The starting design is a 65-residue minibinder set against a GGDEF domain-containing protein from Chloroflexota, of which the target sequence may represent a single domain.

Target sequence: MNQDALQRALLEGAGNPALLDPATGALSREAFILRVEEAAALGARLGYGIAAVVIEVQWPPPGTLLDAVLGELVDRVWAQGRRSDSIARLAVNRLALLLPATDRYGAARTATRLERLLSEPCRVGPRAVWPRLSLKVAGTPAGQPAAAADVLAVVDPC

Starting design: MEEVDIEEDDFDEFLLELIRELDKSPSKPRPVRVRVKDKNGNTYVYDITLRKGKALVEITITRPR

Structure prediction before any mutation:
């Protein structure tokens, strides 16, 4: 259900390679920025916050193994996430998860689930690969909207 | 650095309590090393840092090397 709606949105952009990262299937940076702007605007109108989780893969190093691990992590997030959640690849080793309508307590609970889920070994062919991760969670107090620029500054620092 | 031993089932609540403490005293970020024991007896170690940014609270969770 949530995957079907996401797949339709992504397929509508399939003729535009700027919408997806081809190695992982995650949203591109440009698509993610639009999702953050949309979520922040809606939250400001409806009176709720948004949160983000940054996932940096510290091992394996850049290369084919890292791409495979990131694809596995994206798949795991998709399987567990809400239809409103968005996951993007913002750098060679950085994924970002947008959590609309979520305060910092909800974001922290999500991050603990993700840390456990994503630290399980990834199957890459016949191999089991244990990624080394660093997660950063950012969010506002309940009922406080966040500006898109504040969220983007945490997930995509220059 | 503060070091804490907890059971796996308490990790979510521990993290939320750290957020509550930061809300009460936002000018005191502190790193914490947390040793978490699961039901099988395995121990996982996390380094957790909280800090108050401009508009957002940031929580960093890393496994030490």

The structures described here, and every effect on binding, come from computational prediction rather than measurement.

The binder lays its first helix along a target helix. Binder Phe11 and Leu15 rest on target Thr112, with Leu15 also reaching Ala108, while binder Leu16 and Ile19 cover target Tyr105 and Ile19 also meets Arg104. Binder Asp12 hydrogen-bonds to Thr112, and binder Asp23 forms a salt bridge with Arg104.

Alongside, the binder's fourth strand pairs with a target strand, through backbone hydrogen bonds from Val57, Ile59 and Ile61 to target Gly139, Val137 and Leu135, respectively. Binder Ala55 and Leu56, in the preceding loop, lie near target Asp150, and binder Tyr46 and Arg63 engage target Glu115. Each step changes the binder and is compared with the reference, the best design up to that point.

The first step, Asp23→Ser, brings no predicted gain or loss. Serine is small and uncharged, so the salt bridge from the binder helix to target Arg104 gives way to a glancing contact. The starting design evidently can do without this charge pair. Asp23 stays.

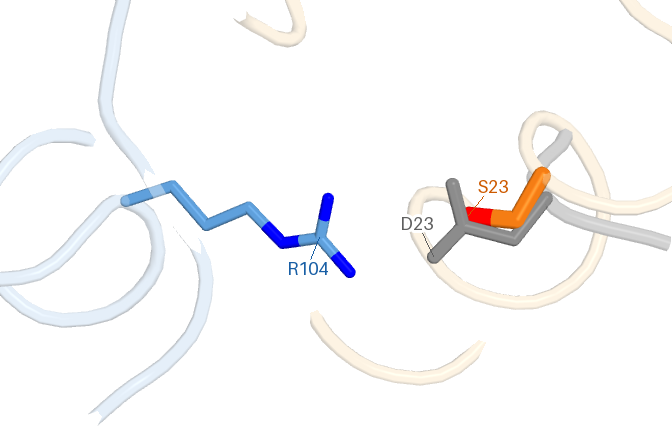
Asp23→Ser beside target Arg104, with the old binder laid onto the new pose and, as in all close-ups, the old side chain gray, the new one orange and target residues blue. Here and below, any dashes link polar atoms that lie close in one sampled model; the text counts only contacts that most of the models share.

Next comes Arg20→Met, which appears to leave modeled binding unaffected. This helix arginine only brushes target Tyr105, and methionine finds no lasting partner. Elsewhere, binder Asp12 gains a backbone hydrogen bond to Tyr105, while binder Tyr46 loses its hydrogen bond to target Glu115. The substitution is not kept.

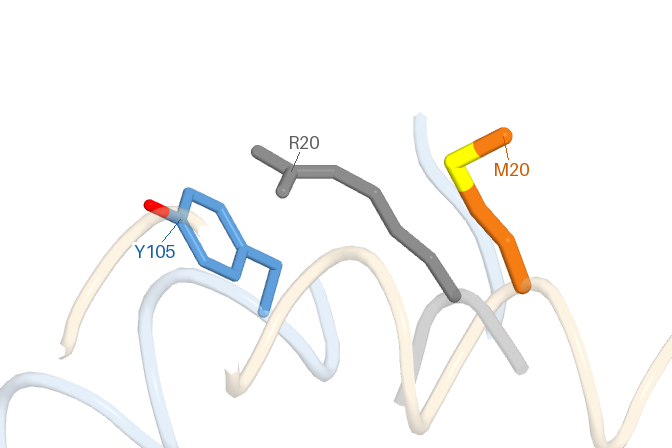
Arg20→Met near target Tyr105.

With Asp12→Glu/Leu56→Val, predicted affinity improves on the reference. In the helix, the longer glutamate trades a hydrogen bond to target Thr112 for packing against Thr112 and Arg109 and a salt bridge with that arginine. In the loop, leucine touches target Ala138, Gly139, Thr140, Asp150 and Val151, whereas valine keeps only Gly139. The new charge pair is a plausible source of the gain, but the two substitutions arrive together and neither can claim it alone. Both enter the reference.

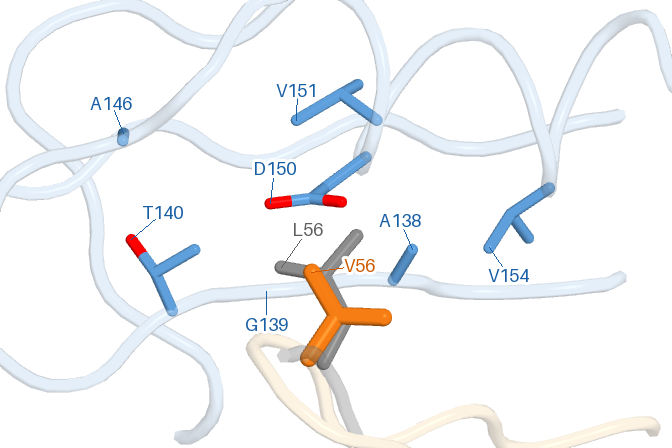
Leu56→Val with target Ala138, Gly139, Thr140, Asp150 and Val151 among the residues drawn.

The Glu12→Tyr/Asp23→Arg variant is predicted to bind far worse than the reference. It cannot be placed on the target with confidence, so there are no new contacts to read. In the reference, binder Glu12 pairs with target Arg109, and binder Asp23 both pairs with Arg104 and now hydrogen-bonds to Tyr105. Removing these acids and adding a positive charge near Arg104 probably suits this basic surface poorly, though the blame cannot be divided. The pair is discarded.

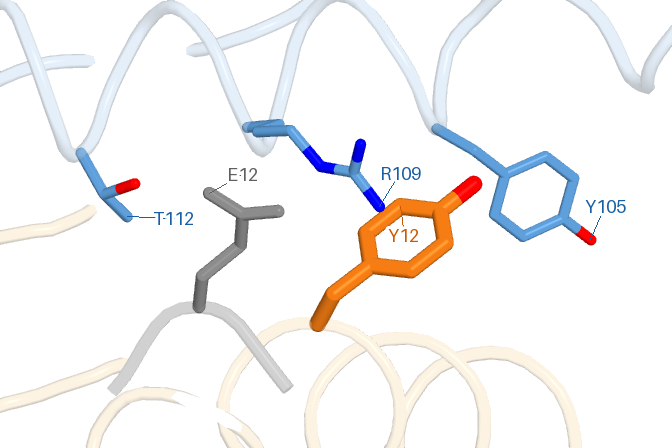
Glu12→Tyr with target Tyr105, Arg109 and Thr112.

On its own, Glu12→Arg reduces predicted affinity. The new arginine still lies against target Arg109, but a salt bridge has become a close approach of like charges. Binder Leu15 gains packing on target Thr112, apparently too little to compensate. This single substitution suggests that charge matters at position 12, and glutamate remains.

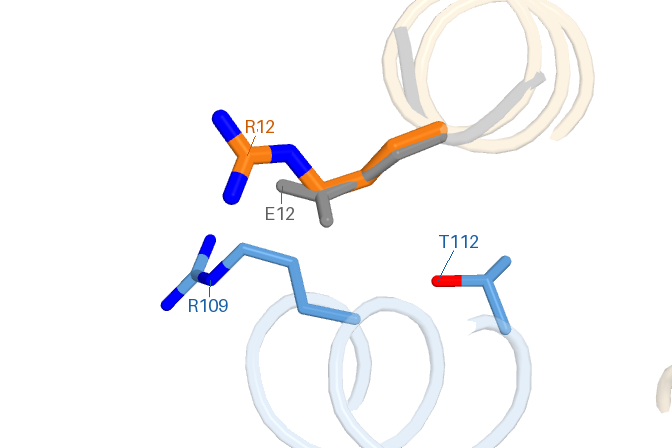
Glu12→Arg with target Arg109 and Thr112.

Asp9→Lys/Ile59→Trp comes out neutral in the prediction. Helix position 9 has no settled target contact with either charge. On the pairing strand, tryptophan keeps the backbone hydrogen bond to target Val137 and adds packing against Arg104, Ala107, Ala108 and Val137. There seems to be room for a large ring, but the extra contact brings the pair no net benefit, and neither substitution is retained.

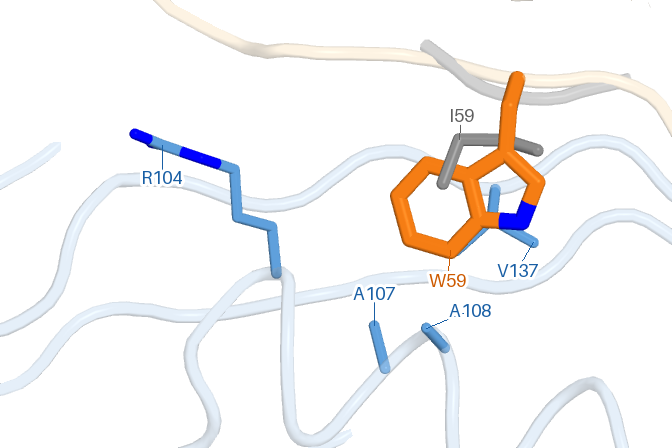
Ile59→Trp among target Arg104, Ala107, Ala108 and Val137.

The Ile19→Leu variant is a keeper, with better predicted binding. Both side chains pack against target Arg104 and Tyr105, so the partners alone do not explain the difference. Leucine branches farther from the backbone and generally suits a helix better, and it may fit more comfortably against the tyrosine ring and the arginine's hydrocarbon stem. Leu19 joins the reference.

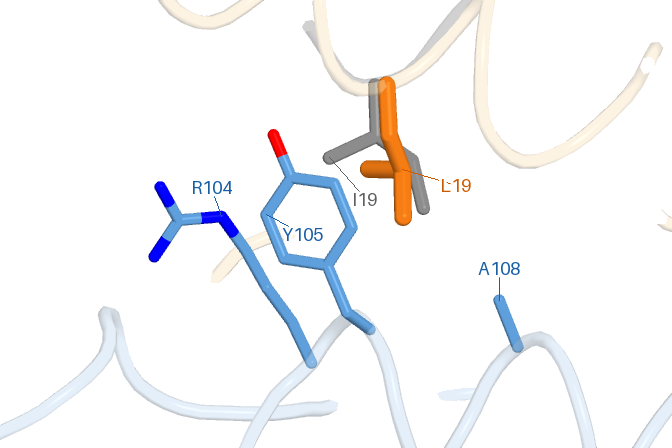
Ile19→Leu with target Arg104, Tyr105 and Ala108.

Modeling Lys54→Pro shows no apparent effect on binding. The position lies in the binder loop leading into the pairing strand, and neither residue holds a contact with the target. The loop seems to accept proline's restricted backbone without profiting from it. Lys54 stays.

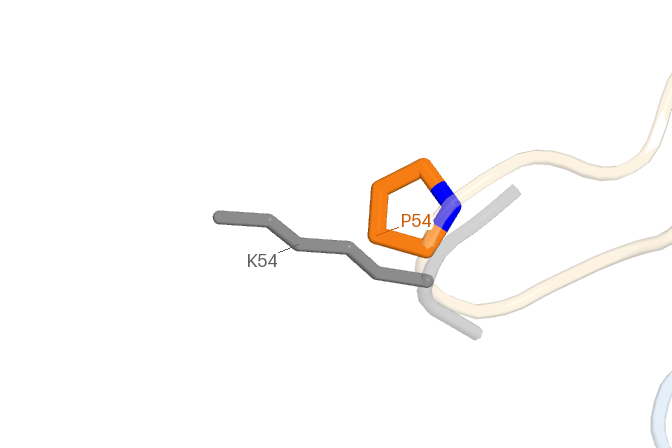
Lys54→Pro, with no target residue near enough to draw.

For Ile6→Ala/Lys24→Glu, predicted affinity does not depart from the reference. Position 6 in the first strand and position 24 in the helix make no sustained target contact before or after. A salt bridge present in the reference, between binder Glu8 and target Arg116, disappears without an evident net cost. The pair is set aside.

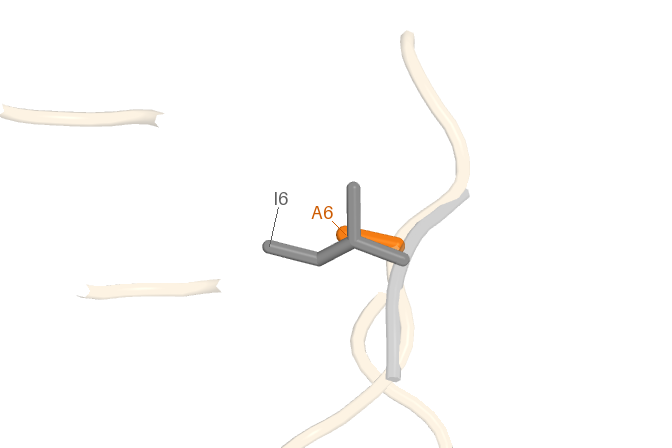
Ile6→Ala, with no target residue close enough to show.

The Glu58→Val/Arg65→His variant is expected to bind about as well as the reference. On the pairing strand, glutamate packs against target Val154, and valine, a good strand former, touches both Val154 and Lys136. The terminal residue 65 has no stable partner in either form. Position 58 therefore does not seem to require an acid, but the reference is unchanged.

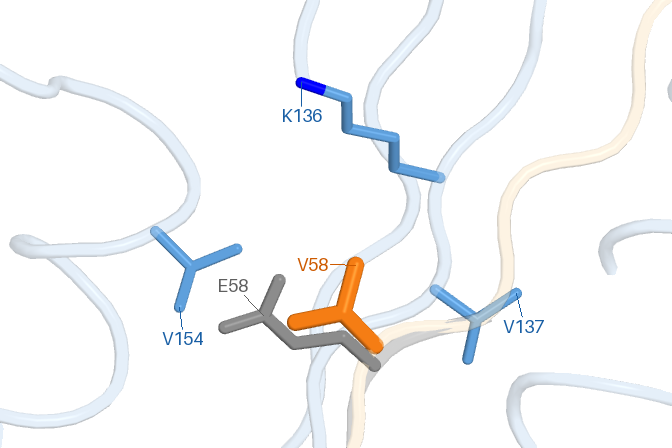
Glu58→Val with target Lys136, Val137 and Val154.

Together, Pro64→Leu/Arg65→Asn enhance predicted affinity. Neither position in the binder's tail keeps a target contact before or after, and neighboring Arg63 actually loses its salt bridge to target Glu115. The contacts do not account for this gain. Freeing the backbone from proline or removing a positive charge near a basic surface might contribute, but neither is isolated here. Both substitutions are carried forward.

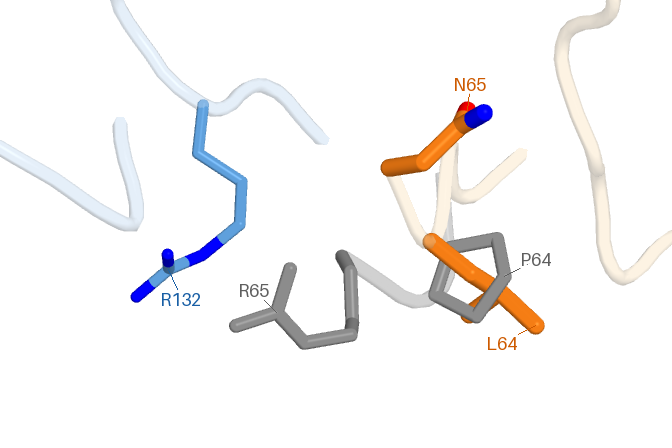
Pro64→Leu/Arg65→Asn near target Arg132.

Pro29→Val is also predicted to be affinity-enhancing. Neither residue at this binder loop position engages the target, yet the salt bridge from binder Arg63 to target Glu115 returns. The effect is presumably indirect, perhaps a small adjustment in how the binder's helix and strands sit together. The restored bridge is an uncertain explanation, since the previous step improves while losing it. Val29 enters the reference.

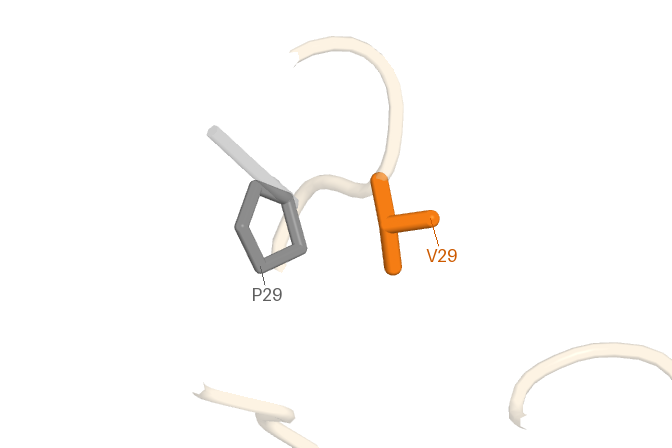
Pro29→Val, with no target residue within drawing range.

The Leu16→Phe variant is dropped, as it is predicted to bind worse. Leucine packs against target Tyr105 and Arg109, and phenylalanine keeps both while adding Ala108. However, binder Glu12 loses a hydrogen bond to target Thr112, binder Asp23 loses its bond to Tyr105, and the Arg63 bridge to target Glu115 breaks. The rigid ring may be too bulky between the two helices, gaining local contact while unsettling polar interactions elsewhere.

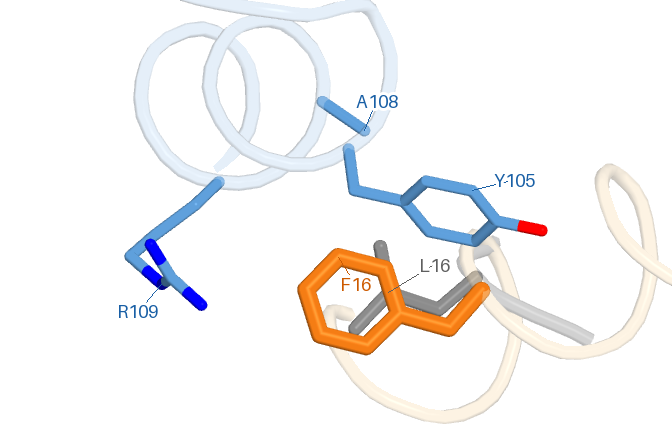
Leu16→Phe with target Tyr105, Ala108 and Arg109.

When Asp23→Thr is modeled, binding appears severely impaired. Aspartate's salt bridge with target Arg104 and hydrogen bond to Tyr105 are replaced by a hydrogen bond to Arg104.

The helix also seems to shift. Binder Phe11 and Glu12 lose their packing and hydrogen bond, respectively, at target Thr112, and binder Leu15 moves from Ala108 to Tyr105. New contacts from binder Leu19 to Arg104 and binder Tyr44 to target Glu115 do not make up for this. Since serine is tolerated in the starting design, lost charge cannot simply be blamed. Threonine's branching may fit the helix poorly, or the design may have come to depend more on aspartate, which stays.

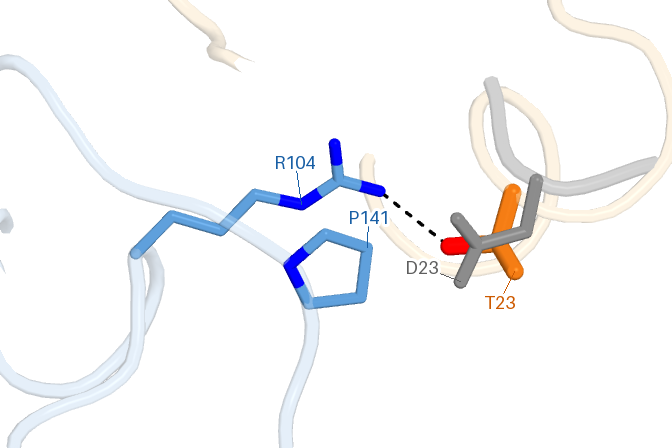
Asp23→Thr with target Arg104 and Pro141, the old binder laid onto the new pose.

With Asp23→Glu, predicted affinity falls far below the reference. Glutamate preserves the salt bridge to target Arg104, but it loses the hydrogen bond to Tyr105 and reaches Pro141. Binder Phe11 and Glu12 again lose those contacts with target Thr112, and binder Leu16 leaves Arg109. Meanwhile binder Tyr44 settles against target Glu115 and Arg116, and binder Tyr46 hydrogen-bonds to Thr112.

The right charge is thus not enough. Taken with the serine and threonine results, this suggests that position 23 prefers a short side chain with no branch next to the backbone. Asp23 is retained.

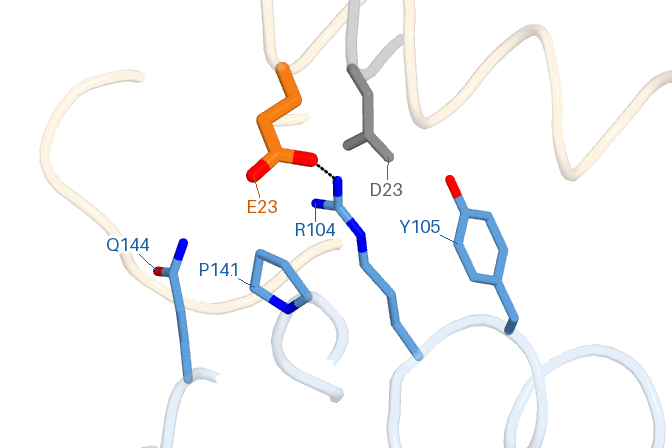
Asp23→Glu with target Arg104, Tyr105, Pro141 and Gln144.

The Val57→Thr variant is predicted to be a better binder than the reference. Threonine has nearly the shape of valine, and it preserves both the packing on target Arg104 and the backbone hydrogen bond to Gly139. Elsewhere, binder Val56 gains contact with target Ala138, and binder Arg63 with target Arg132. A hydroxyl may suit the polar surroundings of Arg104 better than a methyl, although no new hydrogen bond from it is seen. Thr57 is adopted.

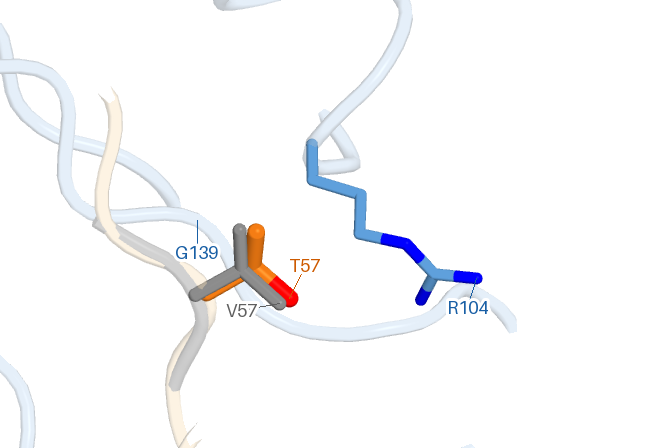
Val57→Thr with target Arg104 and Gly139.

Next door, Glu58→Asp lowers predicted affinity. Aspartate keeps the contact with target Val154 and adds Lys136, while binder Leu16 gains packing on target Tyr105 and binder Arg63 loses it on Arg132. Valine touches the same two residues without a penalty in its earlier pairing, so neither these partners nor shorter length explains the decline. Aspartate's weak preference for strands is a possible reason. Glu58 remains.

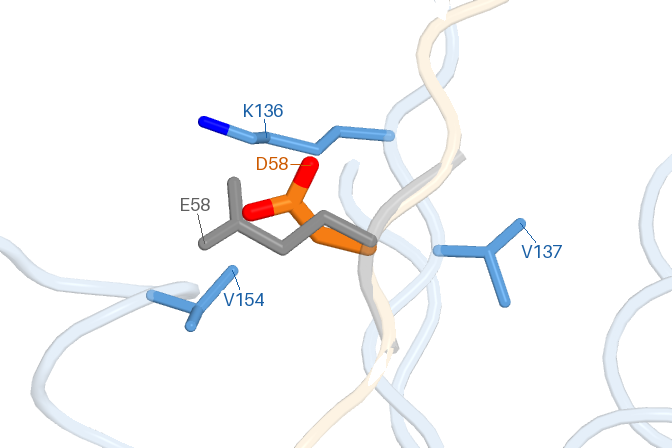
Glu58→Asp with target Lys136, Val137 and Val154.

Leu22→Phe is classed as neutral for predicted affinity. Although it belongs to the contacting helix, position 22 makes no persistent contact with the target as either residue. Binder Val56 loses its packing on target Ala138 at no apparent cost. The ring is accommodated here, unlike at the target-facing position 16, but it is not kept.

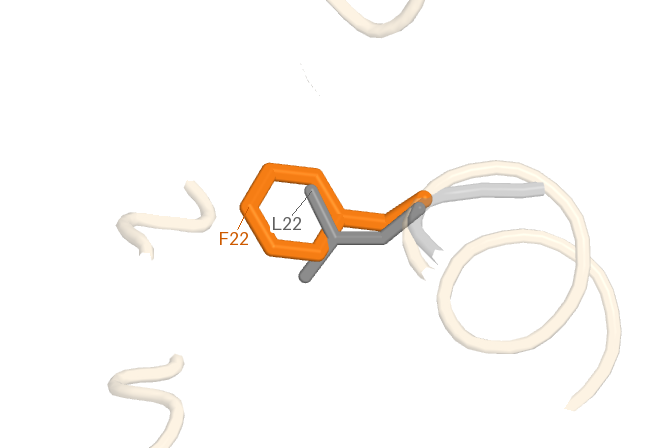
Leu22→Phe, with no target residue near enough to appear.

The Glu8→Pro variant neither gains nor loses in predicted binding. Proline, often tolerated near the start of a helix, gives up the salt bridge to target Arg116 and finds no replacement. Binder Phe11 also leaves target Thr112, and binder Arg63 loses its contacts with target Glu115 and Arg132. These interactions seem dispensable while the rest of the interface holds. Glu8 stays.

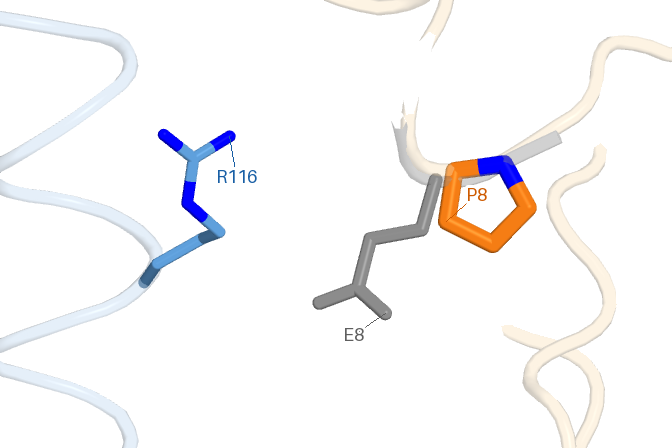
Glu8→Pro beside target Arg116.

The best design overall carries Asp12→Glu/Ile19→Leu/Pro29→Val/Leu56→Val/Val57→Thr/Pro64→Leu/Arg65→Asn. It is predicted to bind far better than the starting design, with a confidently modeled interface.

Final design: MEEVDIEEDDFEEFLLELLRELDKSPSKVRPVRVRVKDKNGNTYVYDITLRKGKAVTEITITRLN

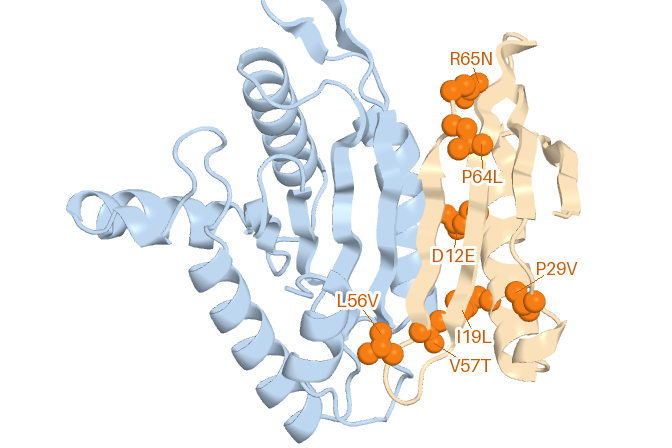
The whole final complex, with the target pale blue, the binder pale orange and the side chains that differ from the start as orange spheres.

For this target, the predictions favor a helix lying along the surface from Arg104 to Thr112, together with a strand whose backbone pairs with target Leu133, Leu135, Val137 and Gly139. On the binder helix, they favor glutamate at 12, facing target Arg109 and Thr112, and leucines at 15, 16 and 19, covering target Ala108, Thr112, Arg109, Tyr105 and Arg104, though Leu15 is never varied. At 23 they favor aspartate, which reaches both Arg104 and Tyr105; serine is tolerated, but is tried only in the starting design.

On the binder strand, the models favor threonine at 57 beside target Arg104, and accept glutamate or valine at 58 and isoleucine or tryptophan at 59. Binder Val29, Leu64 and Asn65 accompany predicted gains without lasting target contacts, so they offer less of a general rule. The salt bridges to target Glu115 and Arg116 appear optional.

The predictions argue against arginine at binder position 12, phenylalanine at 16, threonine or glutamate at 23, aspartate at 58, and the combination of Tyr12 with Arg23. Larger side chains that merely add contact bring no predicted gain here, and what the models favor is matched charge and a side-chain shape that leaves the helix and strand seated together.